Changing a minibinder against the ribonuclease VapC

The target was the ribonuclease VapC from Gammaproteobacteria.

Target sequence: MSSAPAYLLDTNILSDLVRNPQGVMAERITDAGESTVCTSIMVAAEIRYAAEKSGSISLADRVDLLLSAIDVLPLKAPADRRCGQLRHHLTRQGTPIGPNDLLIAAHALSAELTLVTANVKEFSRVPALAVENWLRHYP

Starting minibinder: GLTPAEKKRALEAIDRFKRFLEIAYDGASEEVRKIRNSGTPNSPGNLAKIAHYQAFMRKYYARYQELTREKAAVEAN

Every structure and outcome here was computed, and none was measured.

The first trial was Tyr60Val, in the binder's second helix, where the tyrosine had rested against target Thr30. With this change in place, the binder was predicted to far outperform the starting design. Valine made no steady contact, but the first helix gained some: binder Phe17 reached target Ala69, and binder Phe20 and Ala24 met target Pro21. Removing the bulky ring may have let that helix settle better. This design became the parent, the best so far and the base for further changes.

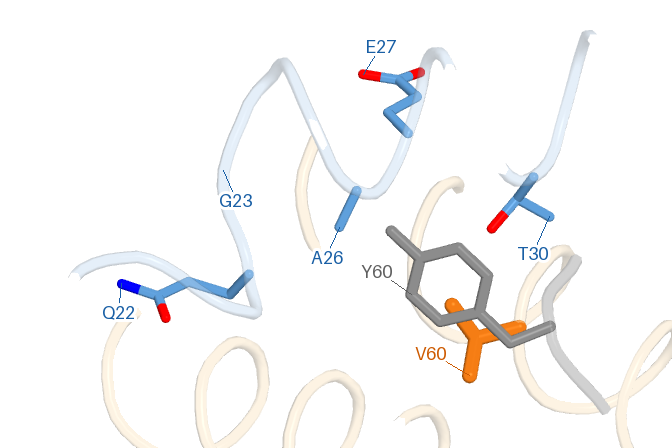
Tyr60Val near target Glu27 and Thr30, with the old side chain in gray, the new one in orange and target residues in blue. Each close-up shows one of several predicted models, with close polar atoms joined by dashes; some don't hold up in repeat predictions, and the text doesn't count them.

The second trial, Phe17Tyr + Leu21Asn, changed the first helix. The phenylalanine had packed against target Ile29, Glu34 and Ala69, while the leucine only grazed target Thr30. The variant gave a predicted gain in affinity and became the parent. The binder shifted, with Tyr17 lying against target Glu34 and Ser35 and Asn21 hydrogen bonding to that same glutamate. Binder Arg16 picked up target Ile70 and Asp71, and binder Arg19 traded target Leu65 for a hydrogen bond to the Ser68 backbone. Binder Phe20 lost target Leu17 and Pro21. Polar groups plausibly suited this acidic patch, though neither change could be credited alone.

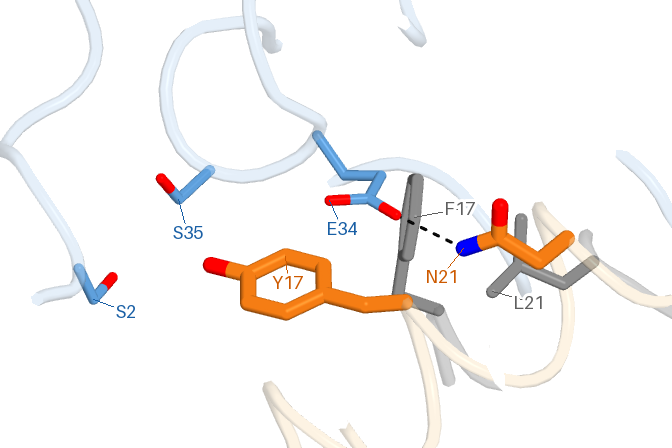
Phe17Tyr + Leu21Asn beside target Glu34 and Ser35, with the old binder laid onto the new pose.

Next came Arg9Ala, early in the first helix, at an arginine with no steady target contact. The binder was expected to bind about as readily as before, so the parent stayed. Alanine made no contact either, suggesting that this position lay outside the interface.

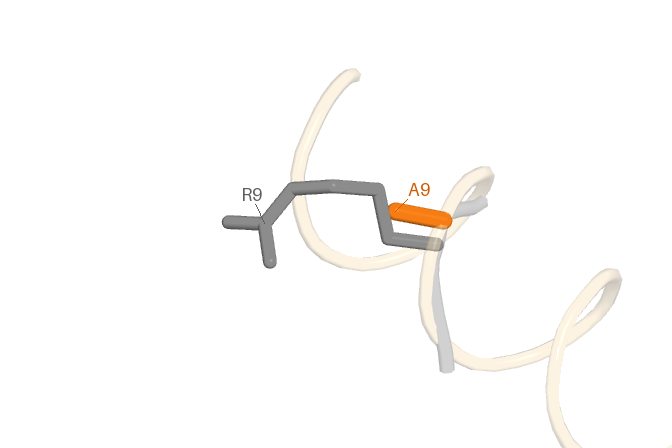
Arg9Ala, with no target residue close enough to be drawn.

Gly27Lys + Phe56Gln altered both helices. The glycine had brushed target Pro21 and Gln22, and the phenylalanine had covered target Gln22, Ala26 and Glu27. With this pair in place, the binder was predicted to fall far short of the parent. No reliable bound arrangement emerged, leaving no new contacts to inspect. A long lysine may have been crowded where glycine fitted, or glutamine may have replaced the ring's packing poorly.

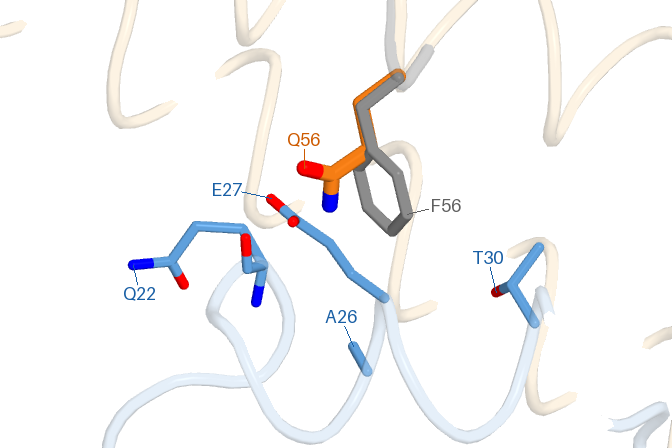
Phe56Gln near target Gln22, Ala26, Glu27 and Thr30, with the variant laid onto the parent's pose.

In Arg16Ile + Ile23Trp, both changes fell in the first helix. The arginine had lain along target Ala69, Ile70 and Asp71, and the isoleucine against target Leu65. The variant showed a large predicted loss of affinity and was dropped. Its placement on the target was uncertain. Isoleucine removed a positive charge beside an aspartate, and tryptophan may have been too large for its site, so either could have been responsible.

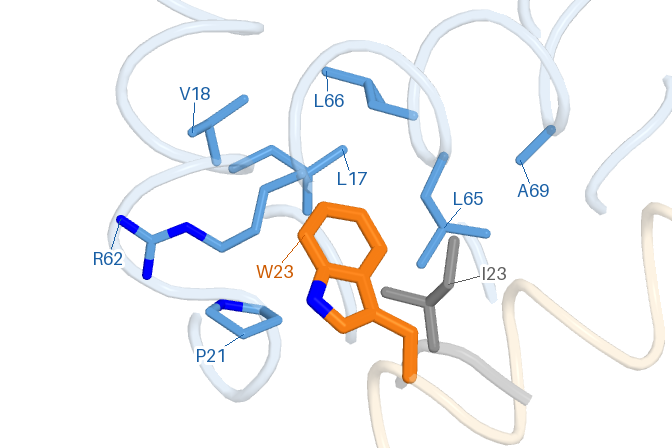
Ile23Trp among target Leu17, Pro21, Leu65 and Leu66.

Phe20Asn + Phe56Leu replaced one aromatic ring in each helix. Binder Phe20 had packed against target Ala26 and Ile29, and binder Phe56 against target Gln22, Ala26 and Glu27. This binder was predicted to bind far less readily than the parent, which was kept. The model could not place it with confidence. Putting a small polar amide against a hydrophobic patch seemed the likelier problem, since leucine at least stayed nonpolar, but the trial did not separate them.

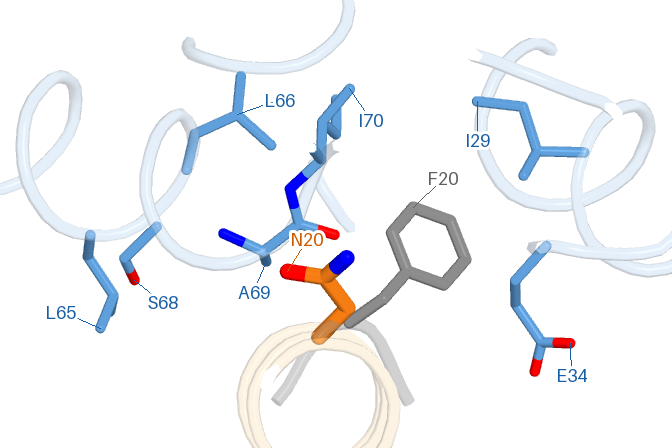
Phe20Asn near target Ile29, Leu66 and Ala69, with the variant laid onto the parent's pose.

The next trial was Glu22Lys + Ala24Val, in the first helix. The glutamate had no steady partner, and the alanine made only glancing contact with target Pro21 and Gln22. With these changes, the binder was predicted to outperform the parent, and it took over that role. Val24 packed against target Ala26, which binder Phe20 no longer touched, while Lys22 made no lasting contact. Valine may have filled a small nonpolar gap, although the charge reversal could also have helped near the target's acidic residues.

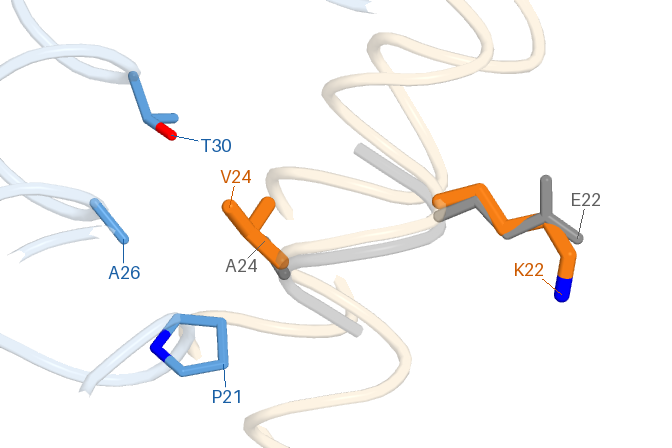
Glu22Lys + Ala24Val, shown with target Pro21, Ala26 and Thr30.

Arg16Tyr was tried alone. In the new parent, this arginine packed against target Ala69, Ile70 and Asp71 and formed a salt bridge with the aspartate. Predicted affinity fell sharply, and the change was discarded. No dependable model of the complex resulted. Tyrosine offered a surface for packing but no positive charge, which suggested that arginine's flexible reach and salt bridge helped anchor the binder.

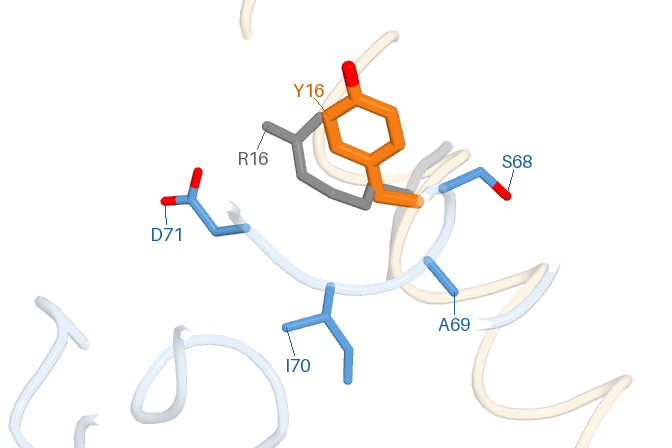
Arg16Tyr beside target Ala69, Ile70 and Asp71.

Ile23Val + Val24Ile exchanged two neighbors in the first helix, which had touched target Leu65 and Ala26, respectively. The binder was expected to bind much as before, and the parent stayed. Val23 kept target Leu65, Ile24 added target Pro21 to its contact with Ala26, and binder Phe20 gained target Ala69 and Ile70. Both sites apparently accepted either branched side chain, and the extra contacts brought no clear benefit.

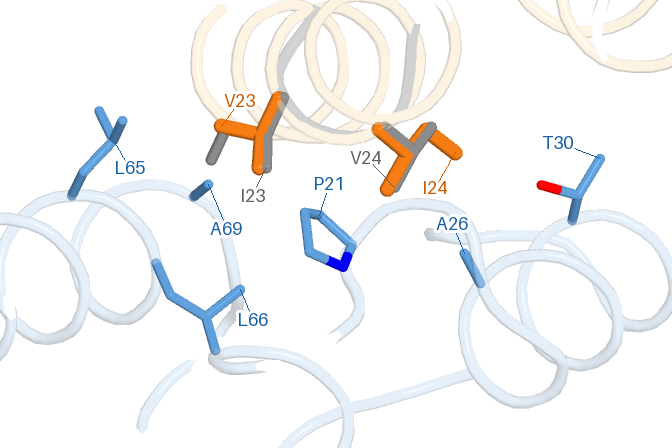
Ile23Val + Val24Ile near target Pro21, Ala26 and Leu65.

Arg19Glu + Val60Ala came next. The arginine, in the first helix, had hydrogen bonded to the backbone of target Ser68 and leaned on Ala69, while the valine, in the second, scarcely reached target Thr30. With both changes, the binder was predicted to underperform the parent and was set aside. Glu19 touched target Leu65 and Ala69 and hydrogen bonded to Ser68, and Ala60 had no steady partner. Binder Arg16, however, lost its packing against target Ile70 and Asp71. The nearby charge reversal may have disturbed that anchor, though the alanine could have contributed.

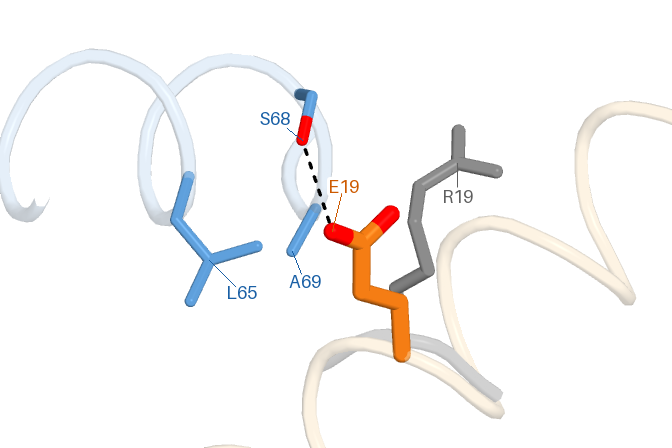
Arg19Glu beside target Leu65, Ser68 and Ala69.

Phe56His changed the second-helix ring that now lay across target Ala26, Glu27 and Thr30. The variant's predicted affinity was about level with the parent's, so it was not carried forward. Histidine kept all three contacts and added a hydrogen bond to target Thr30. A smaller, more polar ring seemed to serve equally well, perhaps because the new bond only repaid the cost of shedding water.

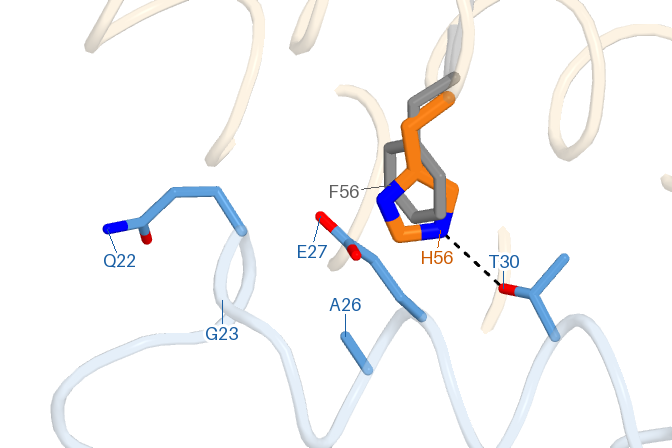
Phe56His against target Ala26, Glu27 and Thr30.

Glu31Ala shortened a first-helix side chain that had rested on target Gln22. The binder was predicted to bind about as readily as the parent, which remained in place. Alanine still touched the target glutamine, so the glutamate's length and charge probably contributed little.

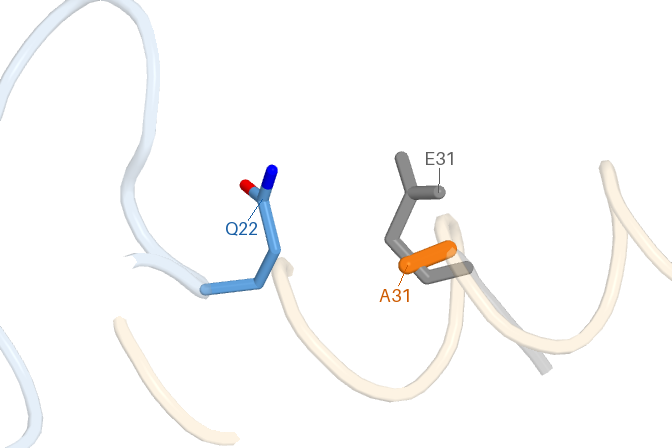
Glu31Ala next to target Gln22.

Arg16Asp + Arg63Thr replaced an arginine in each helix. Binder Arg16 had formed a salt bridge with target Asp71, and binder Arg63 another with target Glu34. Carrying this pair, the binder was predicted to do far worse than the parent and was rejected. It had no well-defined position on the target. Both bridges were removed, and the new aspartate would probably have repelled target Asp71. Since replacing binder Arg16 alone had already been costly, the importance of Arg63 remained open.

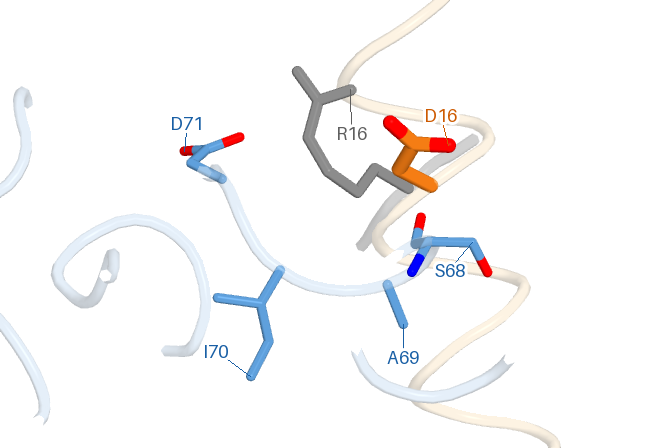
Arg16Asp near target Ala69, Ile70 and Asp71, with the variant laid onto the parent's pose.

Tyr17His altered a first-helix residue that packed against target Glu34 and Ser35 and, in this parent, hydrogen bonded to target Asp71. Predicted affinity was essentially unchanged, and the tyrosine was retained. Histidine preserved the packing but lost the hydrogen bond, suggesting that this bond was dispensable with another polar ring in place.

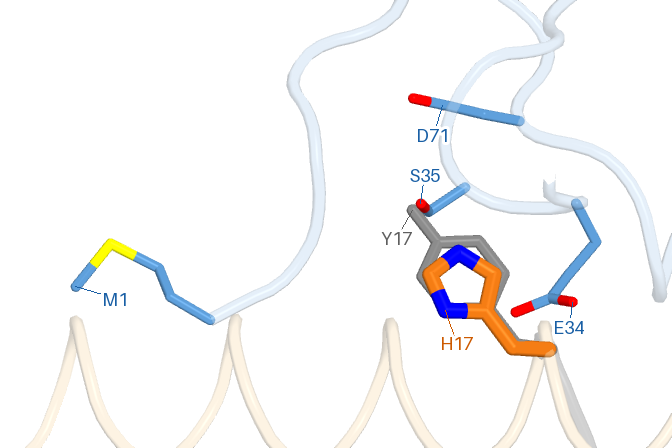
Tyr17His beside target Glu34, Ser35 and Asp71.

Gly27Ala + Phe56Leu revisited the glycine that skimmed target Pro21 and Gln22 and the ring over target Ala26, Glu27 and Thr30. The binder was expected to bind about as well as before, leaving the parent unchanged. Ala27 packed against target Pro21 and Gln22, Leu56 against target Gln22 and Glu27, and binder Phe20 gained target Ala69. There seemed to be room for a methyl group at 27 and no strict need for a ring at 56. This also cast more suspicion on Phe20Asn in the earlier pairing with Phe56Leu.

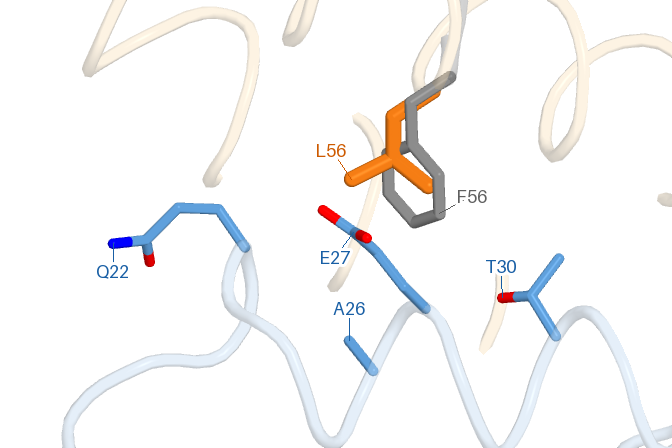
Phe56Leu near target Gln22, Ala26, Glu27 and Thr30.

Ala10Tyr + Gly27Gln enlarged two first-helix residues. The alanine had just reached target Met1, and the glycine had lightly touched target Pro21 and Gln22. With these changes in place, the binder was predicted to trail the parent and was not kept. Tyr10 found no steady partner, while Gln27 packed against target Pro21 and Gln22. The contacts did not explain the loss. Crowding at 27 would fit the earlier lysine and alanine results, but each of these variants carried a second change.

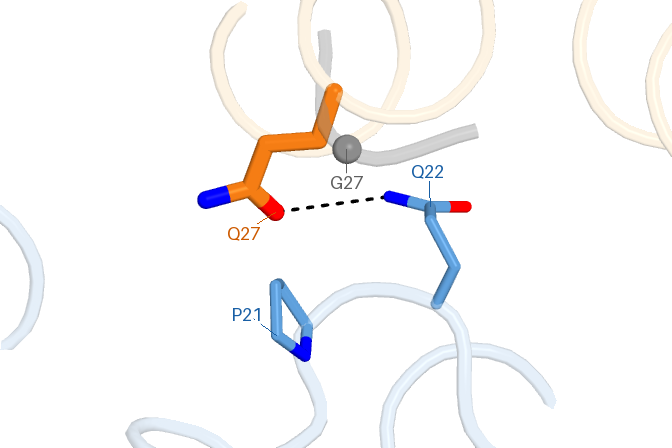
Gly27Gln against target Pro21 and Gln22.

Arg16Trp + Tyr17Met replaced adjacent first-helix residues. The arginine had packed along target Ala69 and Ile70 and bridged to Asp71, while the tyrosine had touched target Glu34 and Ser35 and hydrogen bonded to the same aspartate. The variant suffered a large predicted drop in affinity and was discarded. No convincing complex was modelled. Neither new side chain could supply the charge that had paired with target Asp71, and losing Arg16 was the likelier cause.

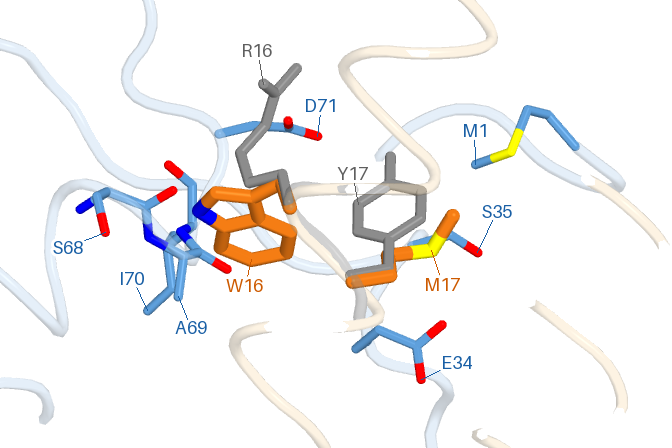
Arg16Trp + Tyr17Met near target Glu34, Ser35 and Asp71, with the variant laid onto the parent's pose.

Arg16Tyr + Glu31His changed the arginine paired with target Asp71 and the glutamate resting on target Gln22, both in the first helix. The binder was predicted to bind much less readily, and the parent stood. Its position on the target was again unresolved. Arg16Tyr had done the same alone, so the histidine evidently offered no rescue, and its own effect remained unknown.

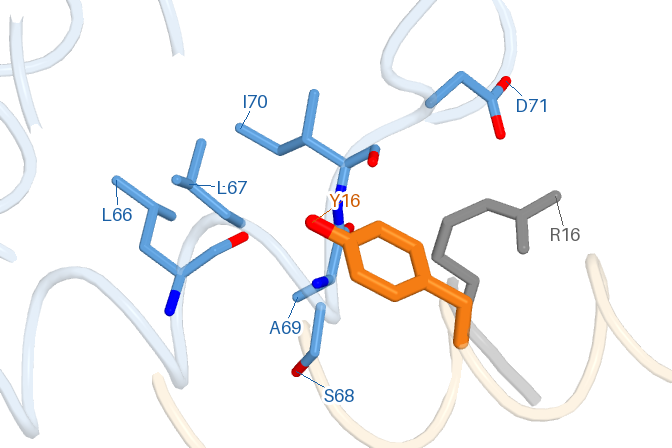
Arg16Tyr near target Ala69, Ile70 and Asp71, with the variant laid onto the parent's pose.

The best design overall carried Phe17Tyr + Leu21Asn + Glu22Lys + Ala24Val + Tyr60Val. It was predicted to bind far better than the starting design, with a confidently modelled interface.

Final minibinder: GLTPAEKKRALEAIDRYKRFNKIVYDGASEEVRKIRNSGTPNSPGNLAKIAHYQAFMRKVYARYQELTREKAAVEAN

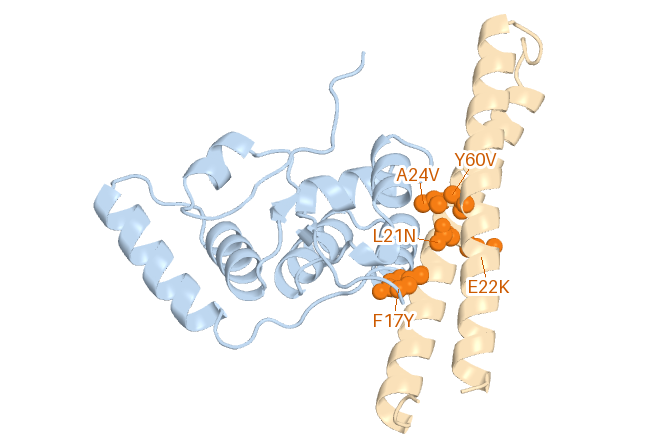
The whole final complex, with the target in pale blue, the binder in pale orange and side chains that differ from the start as orange spheres.

The predictions favored a binder with nonpolar packing bordered by partners for the target's acidic residues. The clearest preference was for arginine at binder position 16, against target Ala69, Ile70 and Asp71, since every variant lacking it fared far worse. Around it, the best design used a polar ring at 17, asparagine at 21 to hydrogen bond with target Glu34, and arginine at 19 for the target Ser68 backbone. The nonpolar center had binder Phe20 on target Ile29, with valine or isoleucine at 23 and 24 facing target Leu65 and Ala26.

On the second helix, position 56 accepted phenylalanine or histidine, and leucine alongside Gly27Ala, while valine was strongly favored over tyrosine at 60. Binder His52, Lys59 and Arg63 paired with target Glu27, Asp31 and Glu34, respectively, though none was tested alone. Binder positions 9 and 31 tolerated alanine. Above all, the predictions argued against replacing Arg16 or keeping tyrosine at 60. More tentatively, because the evidence came from paired changes, they disfavored a negative charge at 19, a small polar residue at 20, tryptophan at 23 and long side chains at 27.